The antibody covers a helical face of DsrE, a sulfur reduction protein from archaea, along with some neighboring loop and strand residues. The patch mixes acidic side chains with small and greasy ones, so a binder has both charge and shape to match. All structures and outcomes here are computed, with a model's interface score standing in for binding, and nothing has been measured. Residues are numbered sequentially along each chain shown.

DsrE sequence: MVIFSRGEDSHRVEEGLRLVAAMLGMDQPTTVVFVDDGRGILREGALTDELMRDYLTTVSDLAGLYALDASMGKSEMDPALDVTPVTADELAGMMVECKAVVAY

Starting antibody: VH: QVQLQESGPGLVKPSETLSLTCSVSGASSSNYSWIWIRQPAGKGLEWIGRFHPIGITNYNPSLRSRVTMSVDTSKNQFSLKLTSVTAADTAVYYCARYRIRLSGKSAIDYWGQGTLVTVSS VL: DIQMTQSPATLSASVGDRVSITCRASQSSDNRFAWYQQKPGKAPKLLIYKASNLQSGVPSRFSGSGSGSEFTLTISSLQPDDFAIYYCQQQYKGRLTFGQGTKVEIK

Backbone model:
């Protein structure tokens, strides 16, 4: 599992997206979750770098994306992204099923 | 309008390598991924592999050890190689386009005509 | 690995009949589910994407429904042009899987 929690650190967001893409290219099942300020990455126009938008869109298509307690309206989310809201209990259950959890 | 056309030898000998190229005409875009699919006569569709615009390639696990895909962006082409072929690899081979950036519209929207490859001694 | 079980294998019906084809996934799946029509000697054609959305240019007598692990393609009034093989398809974590196909024969 890869968790994005800090949307303001563009360098860490880039590192996380590259890791997820590499894992998916190696056929490693990867769950991708956005929490707290990391959920801001899912807004339309949030990523200014075109290559990073391509990475996020590809990750969305291959793995799907999860957002913890997505109080953010669907009109605020990038319409190109496949985002599934999850509760804290659902996220906890997903984490128990993973061999590793990495945060960015 | 997008057009996809498969090309390559129609006959391949057992134990040799099957090699196909898909030529893409029309707009090139990072909104799409590119697919090879095959269909043996009278049988169903089998996905072979998928190439994504950021360089990720996914393969059908049953074929992964024998399959390689490549892309030539300067020629708008993507290619398939399948090694160590047998009669079981005789099929119609399709190249296809998958929509990825249009949320809610993800699907294979264009297929090539297909090309028959026969594996025979 | 995800298995797609499509039923029936063959469906024989009269013009004007309402017919349904079912596809079951071996695991719970997301909304990357599609239906295709294939006529003899031709490439498949997209009918339905995201389980229920009609592709542009497809007649409105085609519809899709379902979620999770069970999906249905319905033809509300079967026409002679609908003689074909129908395939369901799912994308899950980068892998594409097709159902075995349903041959629709006009009686």

At the start, heavy-chain Arg50 forms a salt bridge with target Asp61, and heavy-chain Arg101 forms one with target Asp54, despite target Arg53 nearby. Heavy-chain Ile54 and Ile56 supply greasy contacts, the latter against target Ala21 and Leu62. Light-chain Arg32 reaches target Asp82. This design is the first baseline.

### Trial 1: heavy-chain H52F / light-chain R32K

Heavy-chain His52 packs against target Thr58 and Leu62. Light-chain Arg32 pairs with target Asp82 and hydrogen-bonds to the backbone of target Ser60 and Asp61. With both substitutions, the design is predicted to bind better and becomes the new baseline. Phe52 now also packs on Asp61, while Lys32 keeps the Asp82 salt bridge but loses the backbone bonds. A larger aromatic surface at 52 may help, though the two changes are not separated.

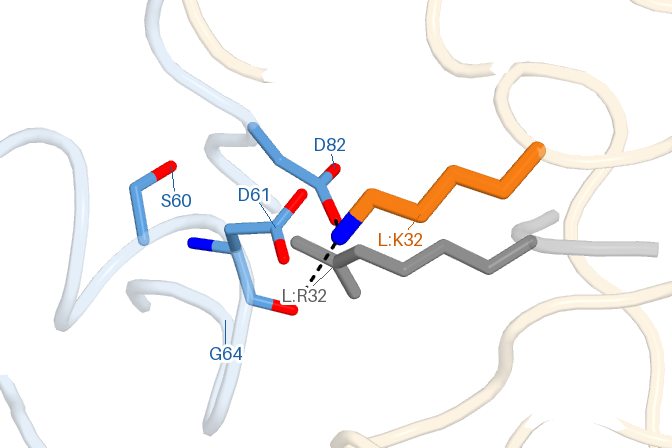
Light-chain R32K near target Ser60, Asp61, Gly64 and Asp82, with the old side chain gray, the new one orange and the target's residues blue. Here and below, any dashes link polar atoms that lie close in one sampled model; the text counts only contacts that most of the models share.

### Trial 2: heavy-chain N58S / heavy-chain I100A / light-chain G94V

Heavy-chain Asn58 packs on target Leu62. Heavy-chain Ile100 makes slight contact with target Asp61 and Ala80, as light-chain Gly94 does with Asp61 and Leu62. The predicted effect of the trio is strongly negative, so the baseline stays. The model gives no reliable placement for the new residues. Two side chains shrink and one grows, which could spoil the fit, but the blame cannot be divided.

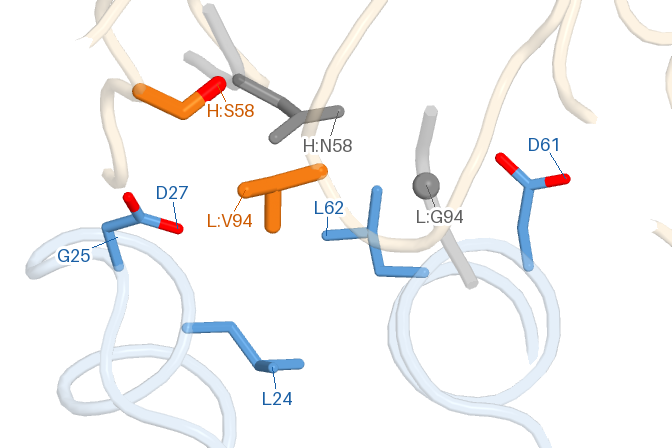
Light-chain G94V and heavy-chain N58S near target Leu24, Gly25, Asp27, Asp61 and Leu62.

### Trial 3: heavy-chain N31G / light-chain Q91N

Heavy-chain Asn31 has no steady contact with the target. Light-chain Gln91 hydrogen-bonds to both the side chain and the backbone of target Asp61. By the model, the design is about as likely to bind as before, and the baseline is unchanged. Asn91 keeps the side-chain bond and drops the backbone one, while Gly31 only grazes target Asp54. Asn is also a polar amide, which may be why so little changes.

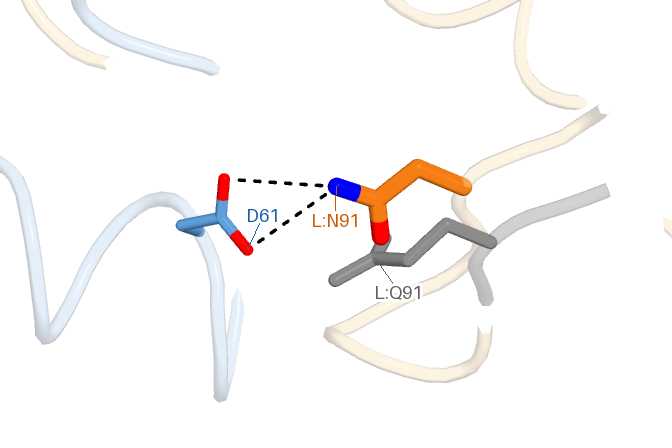
Light-chain Q91N near target Asp61.

### Trial 4: heavy-chain I100L / heavy-chain S103G / light-chain Q91N

Heavy-chain Ile100 lightly touches target Asp61 and Ala80, and heavy-chain Ser103 packs on target Pro79. Light-chain Gln91 again bonds to Asp61. This combination is more likely to bind, by the model, and is carried forward as the baseline. Leu100 packs on target Thr57 and Asp61, whereas Gly103 makes only faint contact. The fuller packing at 100 is a plausible contributor, but no trial tests it alone.

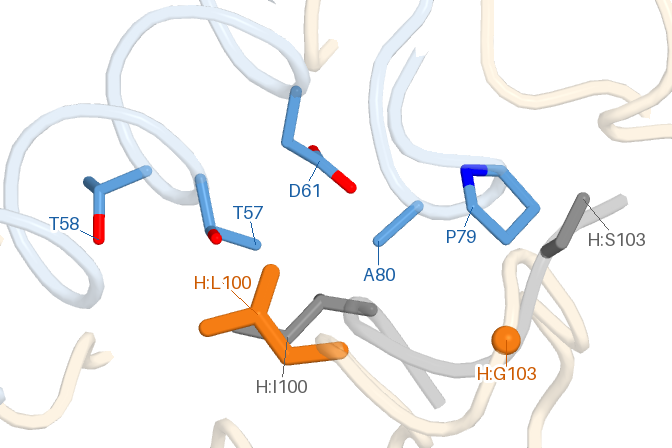
Heavy-chain I100L and S103G near target Thr57, Thr58, Asp61, Pro79 and Ala80.

### Trial 5: heavy-chain I56A / light-chain G94E

Heavy-chain Ile56 packs on target Ala21, Gly25 and Leu62. Light-chain Gly94 shares a backbone-to-backbone hydrogen bond with target Asp61. The design is predicted to bind far worse, and the baseline holds. Neither new residue has a dependable modelled position. Ala56 offers much less greasy surface, and Glu94 puts a negative charge in an acidic neighborhood; either could hurt.

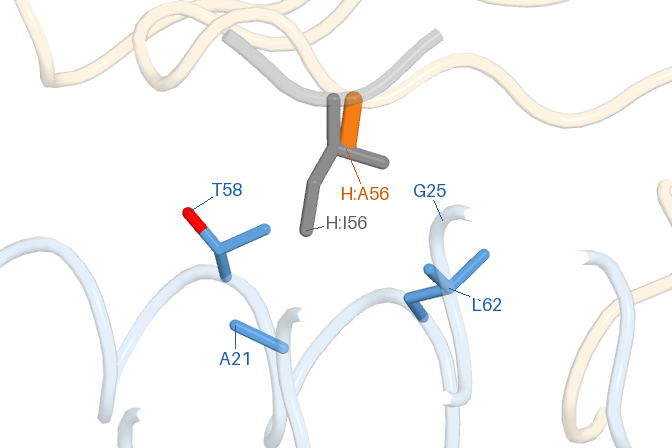
Heavy-chain I56A near target Ala21, Gly25, Thr58 and Leu62.

### Trial 6: heavy-chain R50N / light-chain N91Y

Heavy-chain Arg50 holds its salt bridge with target Asp61, and light-chain Asn91 hydrogen-bonds to the same aspartate's side chain. Together, these substitutions make binding much less likely, by the model; the baseline is kept. Asn50 finds no steady partner, and Tyr91 bonds to the Asp61 backbone instead. Heavy-chain Phe52 also loses its packing on target Thr58 and Asp61. Removing the positive charge opposite Asp61 is a likely part of the cost.

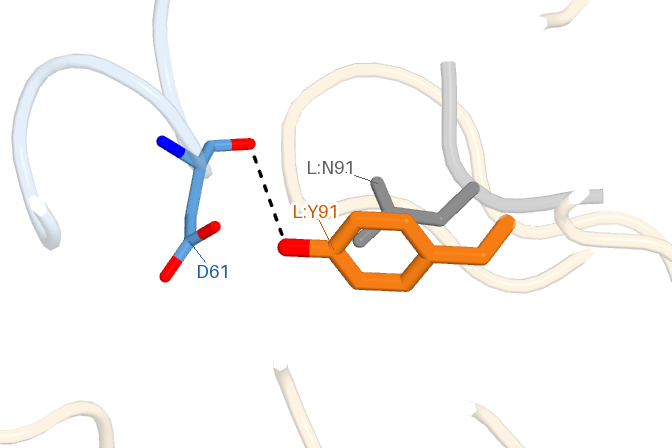
Light-chain N91Y near target Asp61.

### Trial 7: heavy-chain F52E / light-chain K32H

Heavy-chain Phe52 packs on target Thr58, Asp61 and Leu62. Light-chain Lys32 pairs with target Asp82 and hydrogen-bonds to the Asp61 backbone. The predicted effect is negative, and large, so the baseline does not move. Glu52 still packs on Thr58 and Leu62 but sits near Asp61 with the same charge, while His32 merely brushes Asp82. Repulsion at 52 and a lost salt bridge at 32 both fit the result.

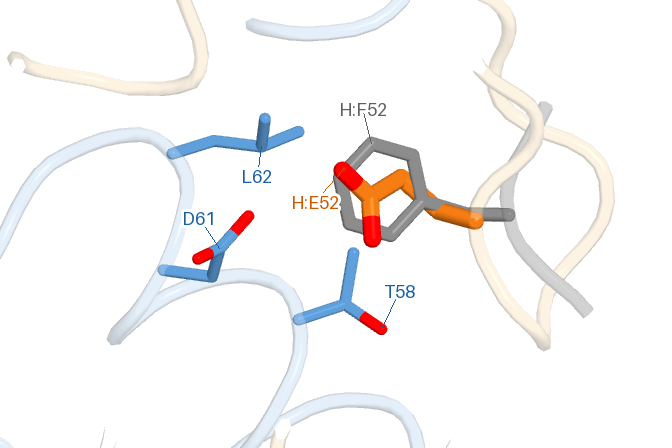
Heavy-chain F52E near target Thr58, Asp61 and Leu62.

### Trial 8: heavy-chain S30P / heavy-chain R101Y

Heavy-chain Ser30 hydrogen-bonds to target Asp54. Heavy-chain Arg101 forms a salt bridge with that same residue and packs on target Thr57. Swapping both gives a design predicted to bind worse, and the baseline remains. Pro30 has no steady contact; Tyr101 keeps only the Thr57 packing. Asp54 thus loses two polar partners, a reasonable explanation for the drop.

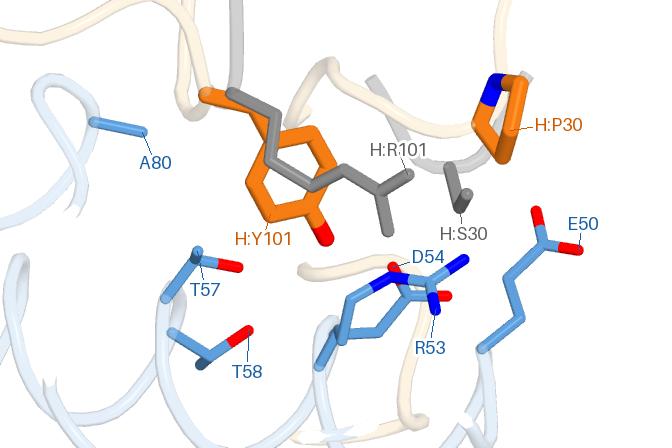
Heavy-chain R101Y and S30P near target Glu50, Arg53, Asp54, Thr57, Thr58 and Ala80.

### Trial 9: heavy-chain I56W / heavy-chain R101H / light-chain K93V

Heavy-chain Ile56 packs on target Ala21, Gly25 and Leu62, and heavy-chain Arg101 pairs with target Asp54. Light-chain Lys93 packs on target Ala63 and hydrogen-bonds to target Tyr66. The triple change is far less likely to bind, by the model, leaving the baseline in place. Trp56 loses Ala21. His101 gains contacts with Thr57, Thr58 and Ala80 but gives up the salt bridge, and Val93 bonds only through its backbone, to Leu62. New contacts evidently do not compensate, perhaps because Trp is too bulky for the Ile56 site.

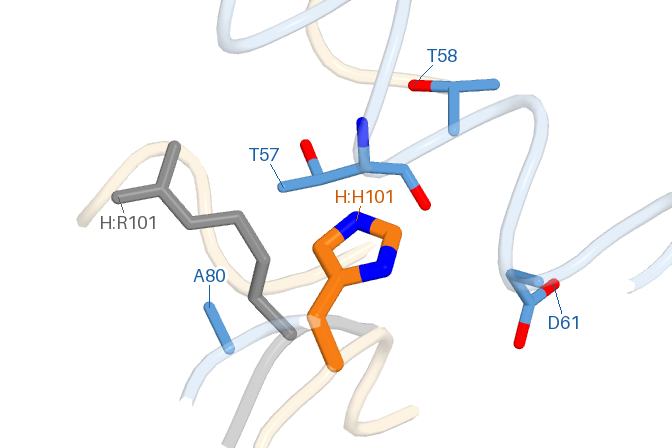
Heavy-chain R101H near target Thr57, Thr58, Asp61 and Ala80, with the old binder laid onto the new pose.

### Trial 10: heavy-chain I54V / heavy-chain I56N / light-chain G94N

Heavy-chain Ile54 packs on target Asp54, Tyr55 and Thr58, and heavy-chain Ile56 on Ala21, Gly25 and Leu62. Light-chain Gly94 has its backbone bond with Asp61. Much worse binding is predicted, and the baseline stands. The model is unsure where any of the three new residues sits. Polar Asn is a poor match for the greasy contacts Ile56 makes, though the other two changes may matter as well.

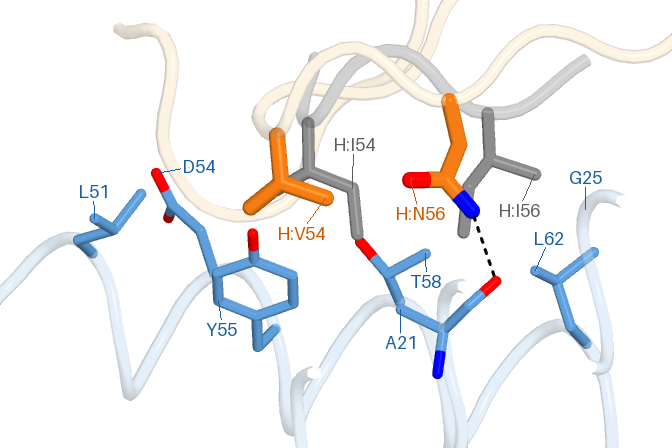
Heavy-chain I54V and I56N near target Ala21, Gly25, Leu51, Asp54, Tyr55, Thr58 and Leu62.

### Trial 11: heavy-chain S30G / heavy-chain I54V / light-chain G94A

Here heavy-chain Ser30 (bonded to target Asp54), heavy-chain Ile54 (packed on Asp54, Tyr55 and Thr58) and light-chain Gly94 (backbone-bonded to Asp61) all change. The predicted effect is again strongly negative, with no change of baseline. Yet Val54 touches the same residues as before, and Ala94 keeps its bond and adds Leu62. Gly30 does lose the Asp54 bond, but the contacts as a whole do not explain so large a fall.

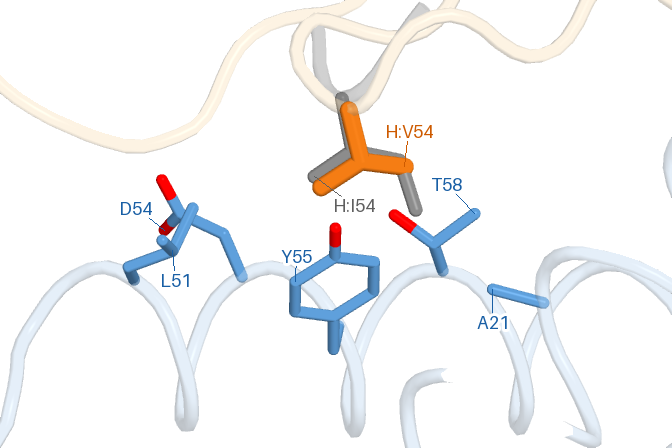
Heavy-chain I54V near target Ala21, Leu51, Asp54, Tyr55 and Thr58.

### Trial 12: heavy-chain S30D / light-chain K32Y / light-chain N91T

Heavy-chain Ser30 bonds to target Asp54, light-chain Lys32 to the Asp61 backbone and, by salt bridge, to Asp82, and light-chain Asn91 to Asp61. By the model, the new design is far less likely to bind, and the baseline survives. Asp30, Tyr32 and Thr91 each make only slight contact where the old residues bonded. Losing a positive charge and adding a negative one suits an acidic surface badly.

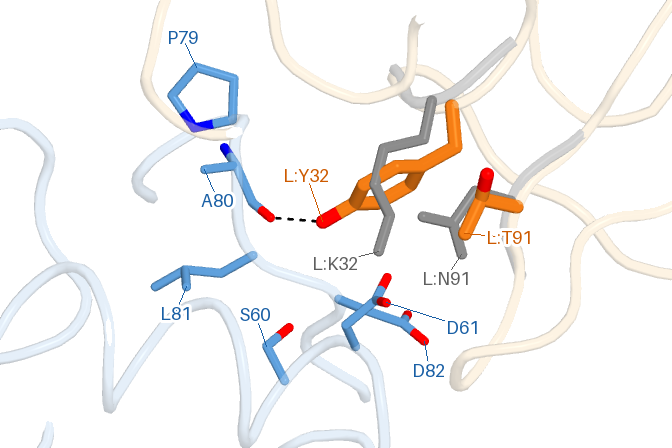
Light-chain K32Y and N91T near target Ser60, Asp61, Pro79, Ala80, Leu81 and Asp82, with the old binder laid onto the new pose.

### Trial 13: heavy-chain R50Y / heavy-chain R101Y / light-chain K93Y

Heavy-chain Arg50 pairs with target Asp61 and heavy-chain Arg101 with target Asp54, while light-chain Lys93 contacts target Ala63 and Tyr66. Replacing all three with Tyr is predicted to bind far worse; the baseline is retained. The antibody shifts on the target. Tyr93 packs on Leu24, Pro29, Thr30 and Ala63, but Tyr50 scarcely meets Leu62 and Tyr101 makes only a backbone bond to Asp61. The loss of two salt bridges probably outweighs the added aromatic contact.

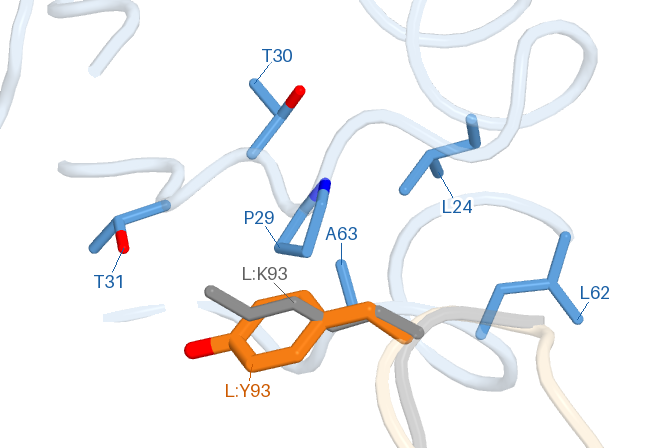
Light-chain K93Y near target Leu24, Pro29, Thr30, Thr31, Leu62 and Ala63, with the old binder laid onto the new pose.

### Trial 14: heavy-chain N31G / heavy-chain K105S / light-chain L96I

None of heavy-chain Asn31, heavy-chain Lys105 and light-chain Leu96 has a steady contact with the target. With all three substituted, the design is predicted to bind better and becomes the baseline. Gly31 makes a backbone hydrogen bond to target Asp54, Ser105 packs on target Ala80, and Ile96 still touches nothing steadily. A small residue at 105 may sit more easily beside Ala80, but the gain belongs to the set.

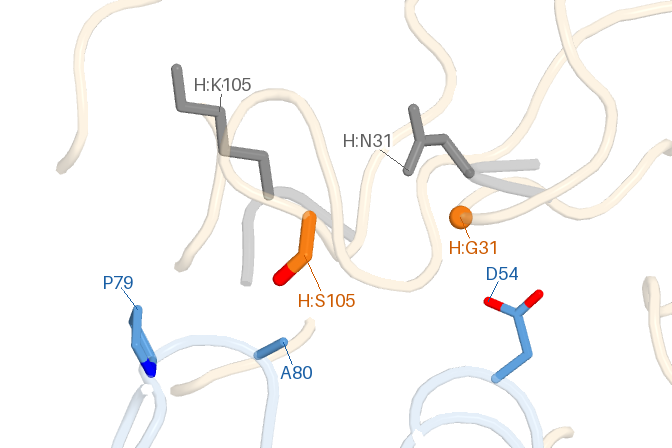
Heavy-chain K105S and N31G near target Asp54, Pro79 and Ala80.

### Trial 15: heavy-chain R101N / light-chain K93R

Heavy-chain Arg101 pairs with target Asp54 and packs on Arg53, Asp54 and Thr57. Light-chain Lys93 lightly touches Asp61, Leu62, Ala63 and Tyr66. The pair is less likely to bind, by the model, and the baseline stays put. Arg93 gains packing on Ala63 and Gly64 and hydrogen bonds to Tyr66 and the Ala63 backbone, but Asn101 just grazes Ala80. The missing charge opposite Asp54 is the likelier culprit.

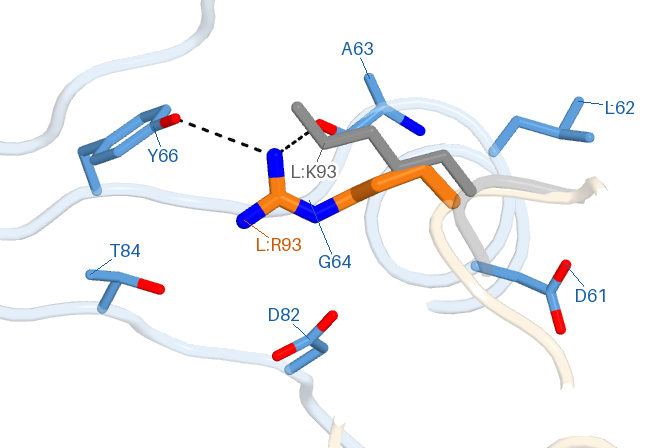
Light-chain K93R near target Asp61, Leu62, Ala63, Gly64, Tyr66, Asp82 and Thr84.

### Trial 16: heavy-chain S30N / heavy-chain F52T

Heavy-chain Ser30 hydrogen-bonds to target Asp54, and heavy-chain Phe52 packs on Thr58, Asp61 and Leu62. The predicted effect of changing both is negative and large, so the baseline is not replaced. Asn30 bonds to target Glu50 instead, and Thr52 reaches only Thr58. The smaller, non-aromatic side chain at 52 probably leaves the surface under-filled.

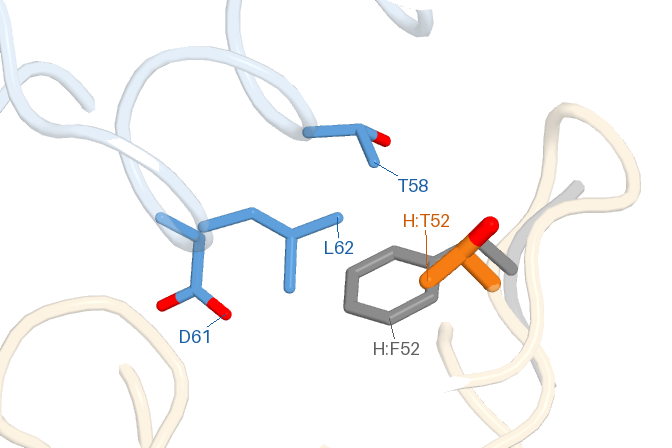
Heavy-chain F52T near target Thr58, Asp61 and Leu62.

### Where it ends up

The best design overall is the one from trial 14, predicted to bind far better than the start. It carries heavy-chain N31G / H52F / I100L / S103G / K105S and light-chain R32K / Q91N / L96I.

Final antibody: VH: QVQLQESGPGLVKPSETLSLTCSVSGASSSGYSWIWIRQPAGKGLEWIGRFFPIGITNYNPSLRSRVTMSVDTSKNQFSLKLTSVTAADTAVYYCARYRLRLGGSSAIDYWGQGTLVTVSS VL: DIQMTQSPATLSASVGDRVSITCRASQSSDNKFAWYQQKPGKAPKLLIYKASNLQSGVPSRFSGSGSGSEFTLTISSLQPDDFAIYYCQQNYKGRITFGQGTKVEIK

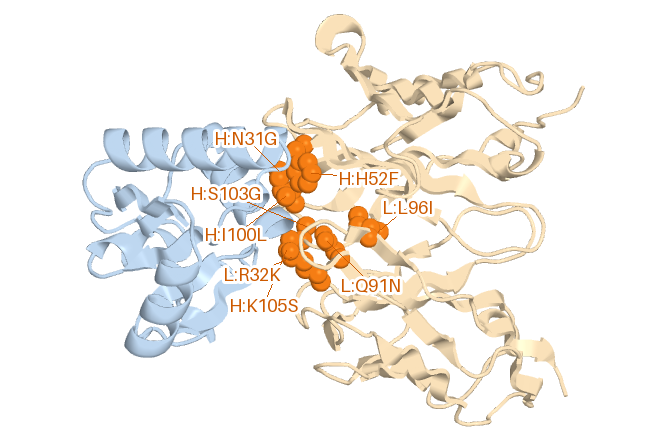
The whole final complex, with the target pale blue, the binder pale orange and the side chains that differ from the start shown as orange spheres.

### What this target wants from a binder

The predictions favor positive charge opposite the acidic residues: heavy-chain Arg50 for Asp61, heavy-chain Arg101 for Asp54, and light-chain Lys32 for Asp82. Every replacement tried at heavy-chain 50 and 101 comes with a worse prediction, as do His and Tyr at light-chain 32, though always alongside other changes.

Between those charges, the surface favors well-filled greasy contacts. Heavy-chain 52 does best as Phe, with Glu and Thr both in losing sets. Heavy-chain 56 seems to want Ile, since Ala, Asn and Trp all appear in poor designs. Leu at heavy-chain 100 and Ile at 54 look sensible, on thinner evidence.

Smaller positions count too. Heavy-chain Ser30 bonds to Asp54, and no design that replaces it improves. Light-chain 94 is best left as Gly, and light-chain 91 appears to accept Gln or Asn, while Tyr and Thr come with losses. Above all, avoid adding negative charge here, and don't assume that extra contacts elsewhere will repay a lost salt bridge. Most of these substitutions were tested in combination, so single changes would be the natural next check.